Minibinder substitutions against a Vibrio diguanylate cyclase domain

The surface covered by the binder was a largely hydrophobic stretch of β-sheet, flanked by a helix and several loops, on a diguanylate cyclase domain-containing protein from Vibrio. The 92-residue minibinder laid its second helix across this surface and its first strand along one edge, with further contacts from its first and third helices. All structures and binding effects described here were computed, and none was measured in the laboratory.

Target sequence: TTDSCASICYIQIEDIKSYLNQYGSELVDGLVEKLLQTLSHLPSPNSSVYRVHDDDFAILIHDECSVETLQSYAESLKETYHEAVIEEGQYLGSNISIGLYPCIDPSHSAEEILRKAAR

Starting binder sequence: SSRYERLEERYGPLPYLLLIALVGFRHPGIQIYLRKLSDSELEITFTDPDGRTAVAVFDFDTEEMRASGDVDSPDLRAAIRDVEAFLRELAQ

Predicted starting complex, target first:
């Protein structure tokens, strides 16, 4: 067994406010739907998807600490999303960005964890 | 500006990610959905594996949480208490 820690992938659609202003909510809803379809392929069985602020997503990955695995998953996700959006032909090449947050130890207090993350 | 706005300015998405990690590790099977309701209020929707649902709203300026729905479910109640304690810590 390994020490318990989790990794989080935080996923955002790039320039989503610009798309909303320029093309309206129906296009943005379609982009979010494409992202949801892309997220159906999770990096392990011990992963869960969480929705944040209607348009952002987080993946919590239990028992997965390999940076290389996380980076490979993130690159595959970006490629799959990009290809799905381009295949629609009307979304003008939307992309996602992914933040990787390795090895969060839930035994620490919130203050201690936030202080370390803020540097 | 409000305490919530200052928290977001300083830490970006980290408070939400830590909340997700807390629930994911301490309350397996409980799903949460996070939504900003106002400059001071965060809404958290909790769902257990049986489909029971509770909705809680935490106000960072008053440090009070109000919850409704299936709040008598022991598993949901336990998750709500942990989230409330975490958010009170963040609000200080």

Each trial was compared with the parent sequence, meaning the best design up to that point. Substitutions always refer to the binder.

Trial 1. The model indicated that Leu14→Ile with Phe25→Ile, both in the second helix, strengthened the interface. Ile14 stayed against target Tyr101 and Ala117 but left Leu114, while Ile25 kept target Ala6 and Pro106 and gave up Cys5. Binder Ala21 and Leu22 now reached target Ile104 and Pro106, respectively. The more compact side chains may have let the helix settle closer, although neither substitution could be credited alone. Both were carried forward.

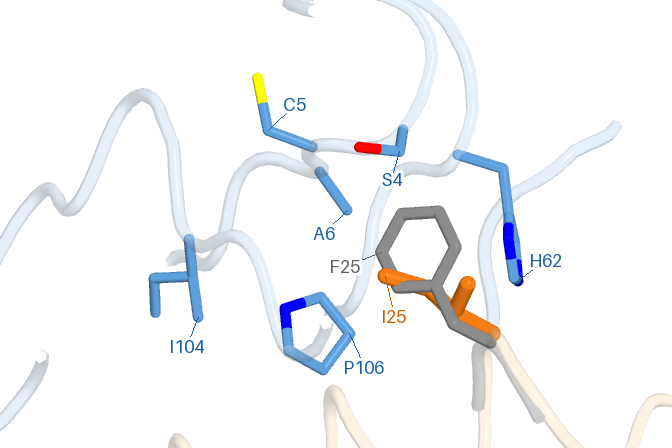
Phe25→Ile near target Ala6 and Pro106, with the old side chain gray, the new one orange and target residues blue, as in all the close-ups. The close-ups each come from a single predicted structure, whose polar contacts are dashed; some don't hold up in repeat predictions, and the text doesn't count them.

Trial 2. With Tyr16→Asp in the second helix and Leu34→Val in the first strand, predicted binding came out stronger than for the parent sequence. Tyr16 had rested against target His53, and Asp16 hydrogen-bonded to it instead. Val34 preserved the backbone hydrogen bond to the same histidine, while binder Ile32 eased away from target Tyr50. A carboxylate suits a histidine neighbor and valine favors strands, so either might have helped. The pair joined the parent sequence.

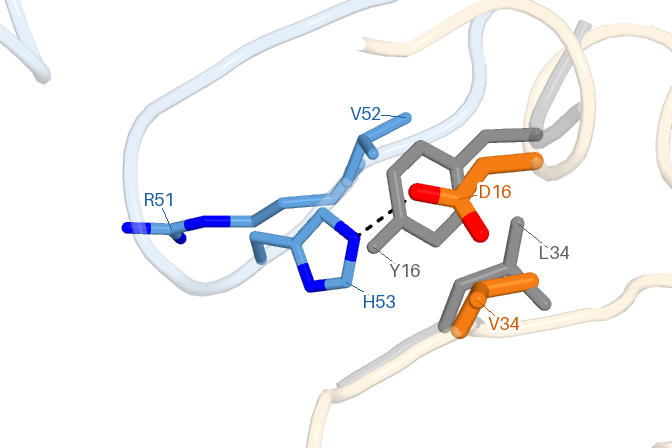
Leu34→Val and Tyr16→Asp beside target Arg51, Val52 and His53.

Trial 3. Pro13→Arg with Ile20→Ala severely compromised predicted affinity. In the parent, these second-helix residues covered the target's sheet, Pro13 at Tyr10 and Ile20 at Ile8 and Tyr50. The variant could not be placed reliably, so its contacts were unknown. A long charged side chain at one site or lost hydrophobic bulk at the other could have been responsible, and both were discarded.

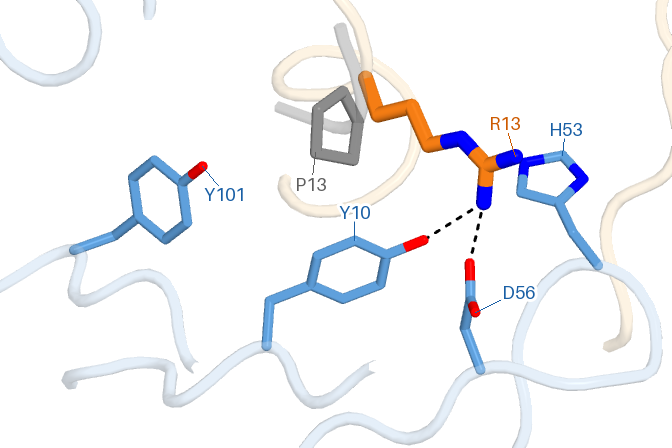
Pro13→Arg with target Tyr10, His53, Asp56 and Tyr101.

Trial 4. Pro15→Gly was computed to destabilize binding and was dropped. Near the start of the second helix, the proline ring had touched target Leu114, whereas glycine made no consistent contact. Binder Ile32 regained target Tyr50, but this evidently did not compensate. Glycine probably cost both a small hydrophobic contact and some backbone rigidity.

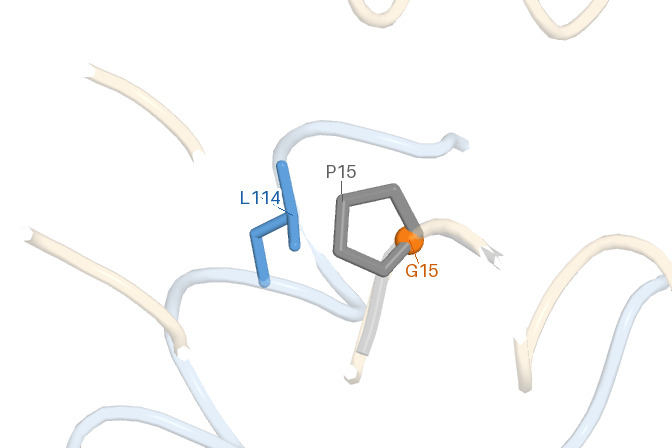
Pro15→Gly next to target Leu114.

Trial 5. Under Pro13→Ala and Ile20→Val, the modelled interface became neither clearly stronger nor weaker, and the parent sequence stood. Ala13 still met target Tyr10, and Val20 still met Ile8 and Tyr50. Binder Ile14 added target Ala118, while hydrogen bonds from binder Gln31 to target Val49 and from binder Lys36 to target His53 disappeared. Set beside trial 3, this suggested that both positions accepted modest, nonpolar replacements.

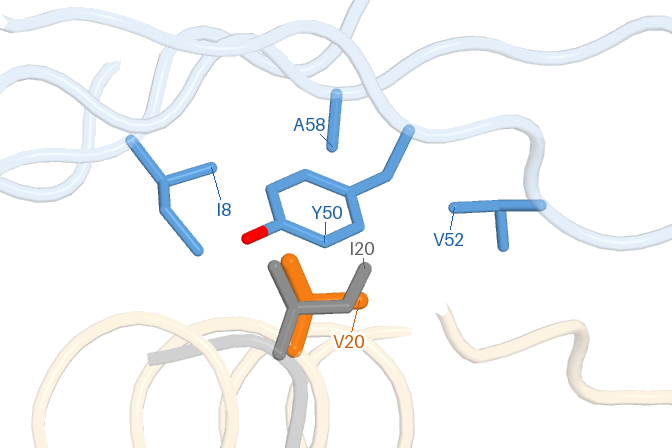
Ile20→Val among target Ile8, Tyr50, Val52 and Ala58.

Trial 6. In the model, Ile32→Arg with Glu89→Gln greatly weakened the interface. Ile32, in the first strand, had only grazed target Tyr50. Glu89, in the third helix, had lain against target Ser109 and Ala110 and hydrogen-bonded to the Ala110 backbone. No trustworthy arrangement emerged for the variant. Arginine may have disturbed the binder's own packing, or glutamine may have been a poorer partner for the start of the target helix. Neither was kept.

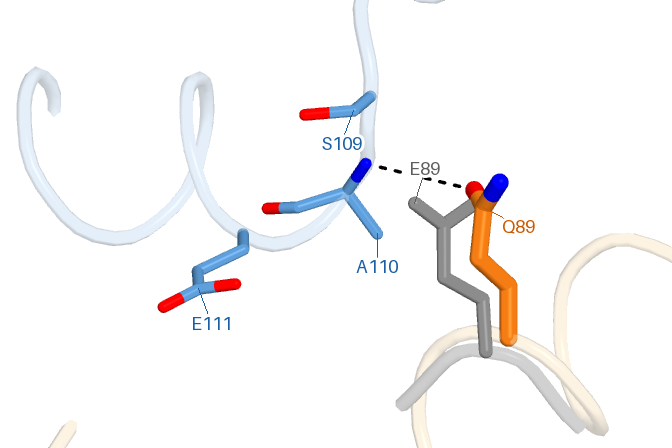
Glu89→Gln beside target Ser109, Ala110 and Glu111.

Trial 7. With Gln31→Ile, Tyr33→Trp and Arg35→His, all in the first strand, predicted binding was about equal to the parent's. Ile31 kept target Tyr50 but could not reproduce the glutamine's hydrogen bond to the Val49 backbone. Trp33 extended the tyrosine's contact with target Arg51 to Val52 and His53, hydrogen-bonding to the His53 backbone. His35 leaned on that histidine, which Arg35 had only brushed. Gains and losses may have cancelled, and the parent was retained.

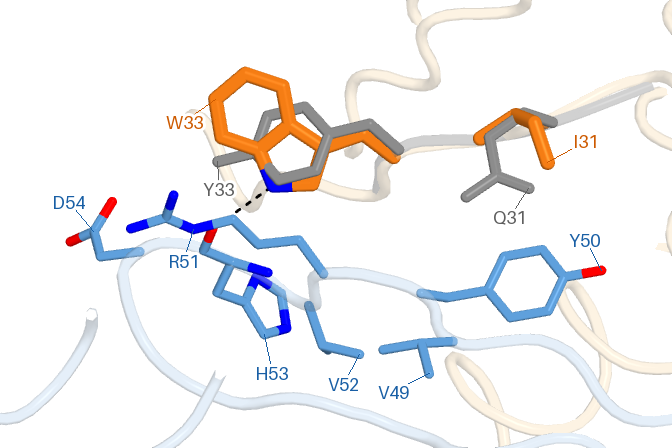
Tyr33→Trp and Gln31→Ile along target Val49 to Asp54.

Trial 8. Leu18→Ile boosted predicted affinity and entered the parent sequence. From the second helix, leucine had contacted target Ile104, Ile113 and Leu114, and isoleucine kept only the two helical residues. The hydrogen bond from binder Gln31 to target Val49 was also lost. The contacts did not explain the gain, though a side chain with less reach may have fitted more comfortably against the target helix.

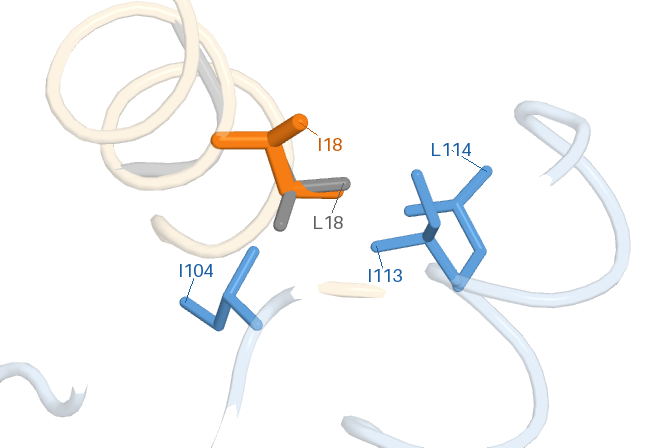
Leu18→Ile facing target Ile104, Ile113 and Leu114.

Trial 9. Leu17→Trp was strongly destabilizing for binding in the calculation and was rejected. Leu17, in the second helix, sat among target Ile8, Tyr10 and Tyr101. Tryptophan touched these and also Ile104 and Ala117, and binder Asp16 and Tyr33 picked up contacts around target Val52 to Asp54. However, binder Ile14 lost target Tyr101 and Ala117, and binder Pro15 lost target Leu114. The indole was probably too large, prying its neighbors off the surface.

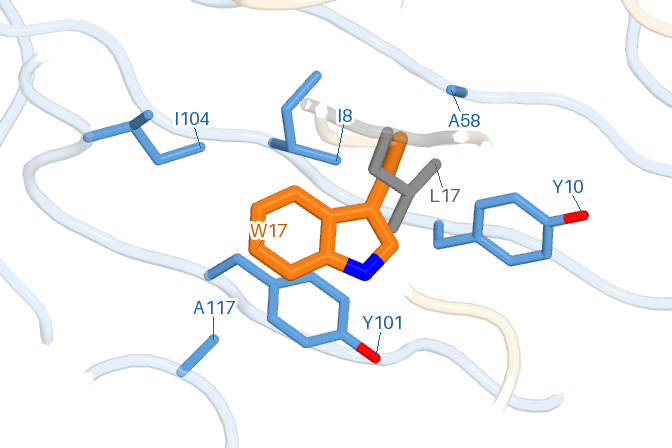
Leu17→Trp among target Ile8, Tyr10, Tyr101, Ile104 and Ala117.

Trial 10. Under Leu17→Gln, the predicted interface became much weaker, so leucine stayed. Glutamine reached the same target residues, Ile8, Tyr10 and Tyr101. Binder Asp16 drew against target Val52 and His53, and binder Tyr33 moved its hydrogen bond from the backbone of target His53 to that of Asp54. The likely penalty was burial of a polar amide in a hydrophobic pocket. Together with tryptophan, this suggested that the site selected for both size and nonpolar character.

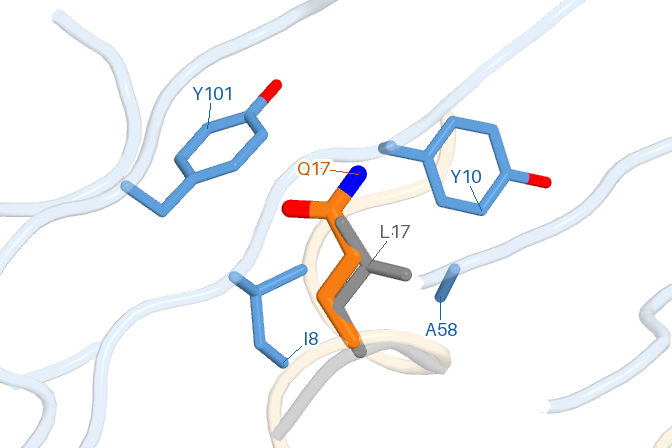
Leu17→Gln with target Ile8, Tyr10, Ala58 and Tyr101.

Trial 11. According to the model, Ile25→Lys left the interface about as strong as before, and it was not adopted. Isoleucine had touched target Cys5, Ala6 and Pro106. Lysine kept the latter two, added Ser4, and hydrogen-bonded to the backbone of Asp3, Ser4 and Cys5, while binder Ile20 lost target Ile8. This peripheral site apparently tolerated a charge, perhaps because the lysine's hydrocarbon stem could stand in for isoleucine.

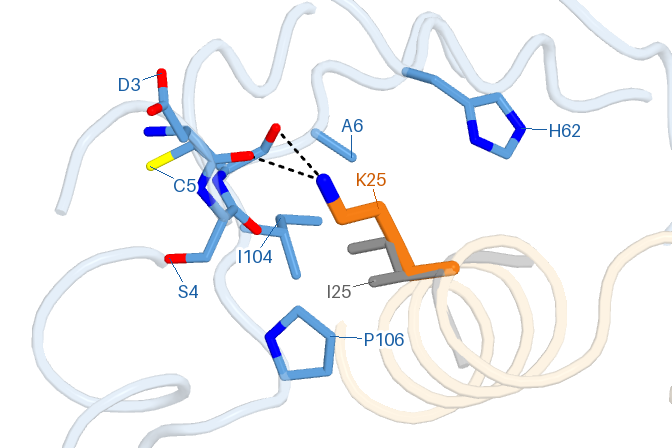
Ile25→Lys near target Asp3 to Ala6 and Pro106.

Trial 12. With Tyr11→Asp and Leu17→Ala, computed binding fell far below that of the parent, which was kept. Tyr11, in the first helix, had covered target Leu114 and Ala118, whereas aspartate scarcely reached Ala118. Ala17 retained target Ile8 and Tyr101 but lost Tyr10. Binder Asp16 and Tyr33 shifted much as in trial 10. An underfilled pocket would agree with the other results at position 17, but the lost aromatic cover could also have contributed.

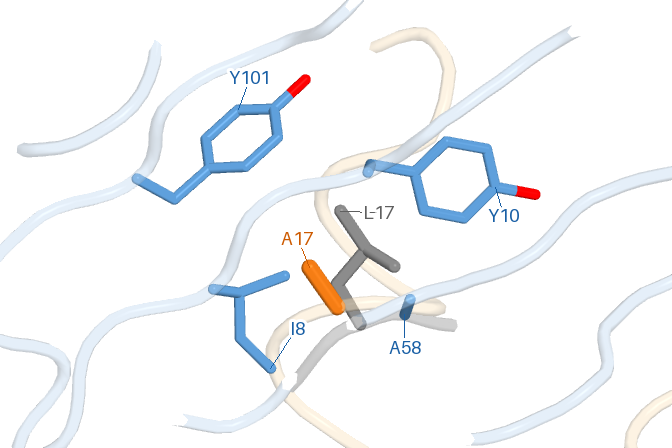
Leu17→Ala facing target Ile8, Tyr10, Ala58 and Tyr101.

Trial 13. Ile32→Tyr compromised predicted affinity and was set aside. Isoleucine had made only glancing contact with target Tyr50 and Arg51. Tyrosine lay properly against Tyr50, and binder Tyr33 gained a hydrogen bond to target Asp54, so the contacts did not account for the decline. As with arginine in trial 6, the replacement may have disrupted a supporting role of isoleucine within the binder.

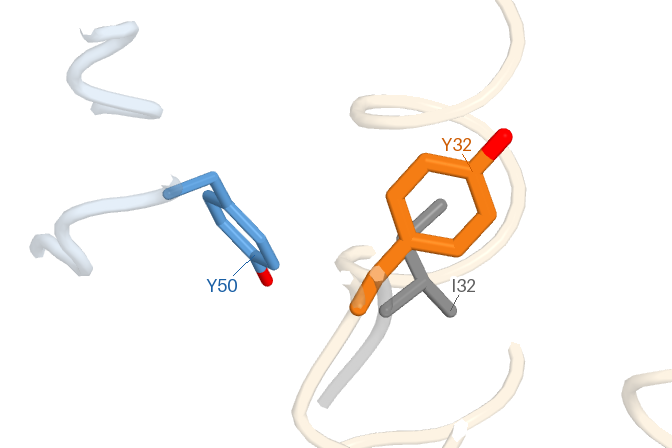
Ile32→Tyr beside target Tyr50.

Trial 14. Ile14→Val was essentially neutral for predicted binding, and the parent kept isoleucine. Both side chains contacted target Tyr101, Leu114 and Ala117, where the sheet met the helix. A β-branched hydrophobic residue seemed sufficient there, with little depending on the extra carbon.

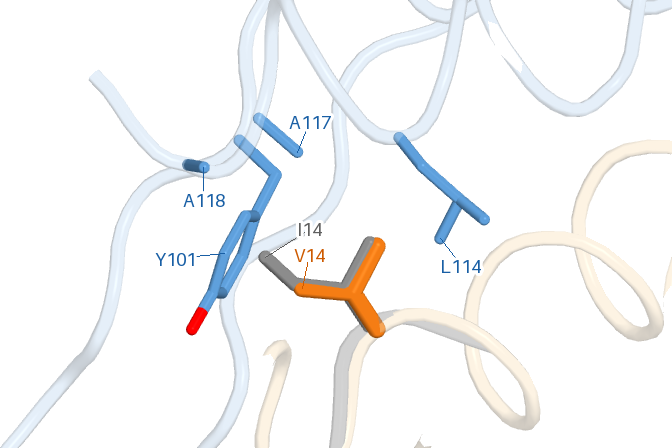
Ile14→Val among target Tyr101, Leu114, Ala117 and Ala118.

Trial 15. Under Arg35→Gln, the modelled interface stayed at about the same strength, and the parent sequence was unchanged. Arginine had skimmed target His53, while glutamine hydrogen-bonded to Asp54. A hydrogen bond at an interface margin often gains little over one to water, which may be why this strand position seemed indifferent both here and in trial 7.

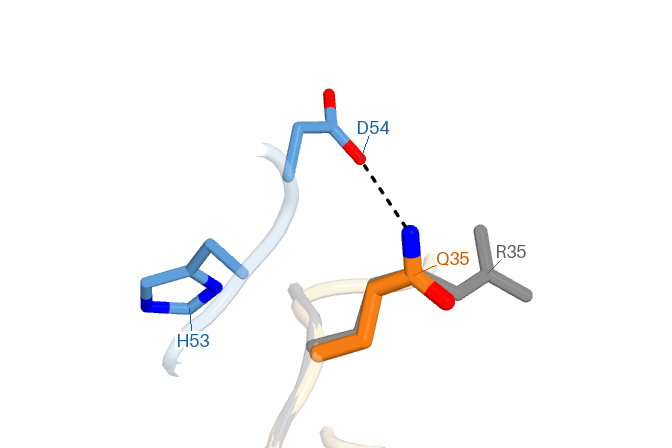
Arg35→Gln near target His53 and Asp54.

Trial 16. The model had Ile20→Leu with Val34→Leu weakening the interface, and neither was retained. Leu20 kept target Tyr50 but lost Ile8. Leu34 made only slight contact with target His53, without the backbone hydrogen bond of Val34. Leucine had made that bond in the starting design, so it was not inherently incompatible. Both substitutions removed β-branching, which may have mattered at either site.

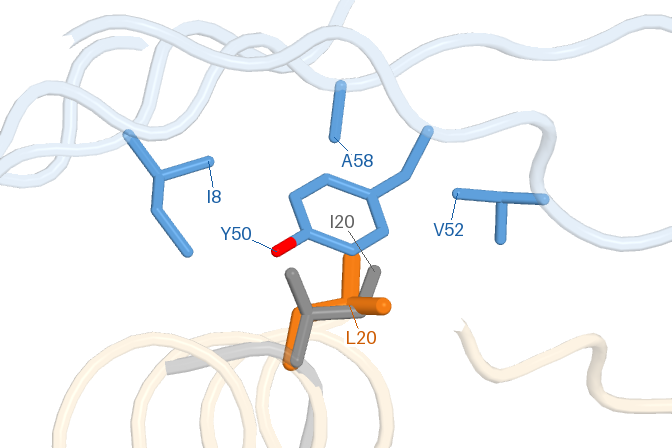
Ile20→Leu with target Ile8, Tyr50, Val52 and Ala58.

Trial 17. With Tyr33→Leu and Leu90→Arg, predicted binding was weaker than for the parent, and both were discarded. Leu33 kept target Arg51 but lost the tyrosine's contacts with Val52 and His53, including the hydrogen bond. In the third helix, Arg90 exchanged hydrophobic contact with target Leu114 for a hydrogen bond to the His108 backbone. Binder Arg10 formed a salt bridge with target Glu111, and binder Tyr11 moved from target Ala118 toward Ala110 and Glu111. Binder Ile14 and Pro15 also lost contacts with the target helix. The new polar interactions apparently did not repay the lost packing.

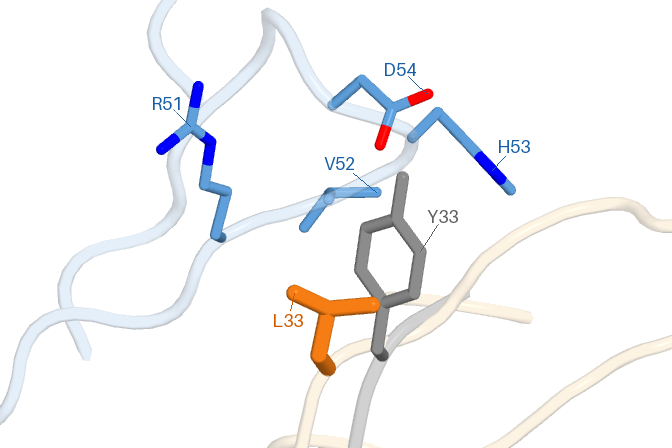
Tyr33→Leu alongside target Arg51 to Asp54.

Trial 18. Ile18→Ala, Arg26→Tyr and Gln31→Arg together raised predicted affinity and were carried forward. Ala18 only brushed target Ile104 and Ile113, where isoleucine had pressed against Ile113 and Leu114. In the same helix, Arg26 had hydrogen-bonded to the backbone of target Pro106; Tyr26 lay against Pro106 and Ser107 and bonded to the Ser107 backbone. Arg31 kept target Tyr50 and restored the hydrogen bond to the Val49 backbone. Binder Ile20 traded target Ile8 for Leu60, binder Ile25 lost target Cys5, and binder Asp16 drew closer to target His53. Aromatic rings pair well with proline, making Tyr26 a plausible contributor, but no substitution was isolated.

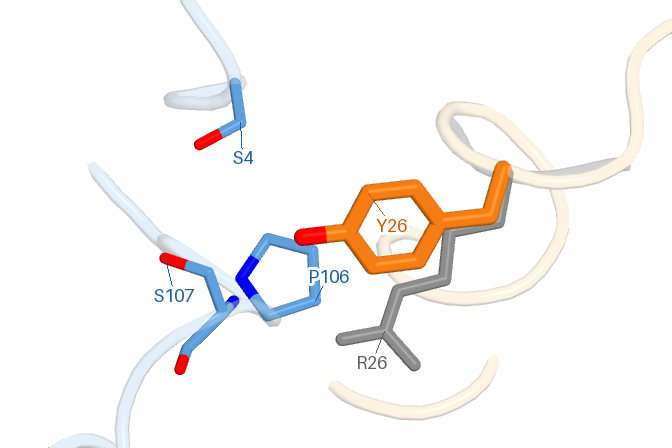
Arg26→Tyr with target Ser4, Pro106 and Ser107.

The design from trial 18 was the best overall, with a confidently modelled interface and far better predicted binding than the start. It carried Leu14→Ile, Tyr16→Asp, Leu18→Ala, Phe25→Ile, Arg26→Tyr, Gln31→Arg and Leu34→Val.

Final binder sequence: SSRYERLEERYGPIPDLALIALVGIYHPGIRIYVRKLSDSELEITFTDPDGRTAVAVFDFDTEEMRASGDVDSPDLRAAIRDVEAFLRELAQ

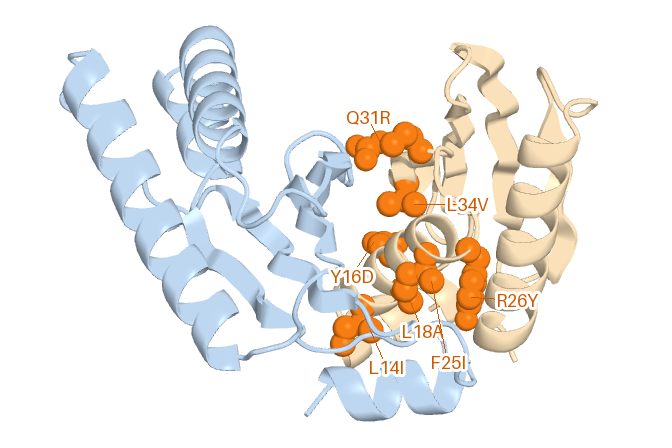
The final complex, with the target pale blue, the binder pale orange and side chains that differ from the start as orange spheres.

The predictions favored a closely fitted hydrophobic second helix. The clearest preference was for binder Leu17 against target Ile8, Tyr10 and Tyr101. Around it, the favored residues were isoleucine or valine at binder positions 14 and 20, proline or alanine at 13, proline at 15, and isoleucine or alanine at 18. The better designs also kept binder Tyr11, Phe86 and Leu90 against the target helix, with Glu89 at its start.

At the margins, the predictions favored binder Asp16 and the Val34 backbone at target His53, an aromatic residue at binder position 33, and, as part of a combination, binder Tyr26 at target Pro106 and binder Arg31 at target Val49 and Tyr50. Binder positions 25 and 35 accepted polar alternatives. The changes to avoid were a bulky or polar residue at 17, glycine at 15 and replacement of Ile32, with the alanines at 17 and 20 suspect from paired trials. Added contacts alone did not reliably improve predicted binding.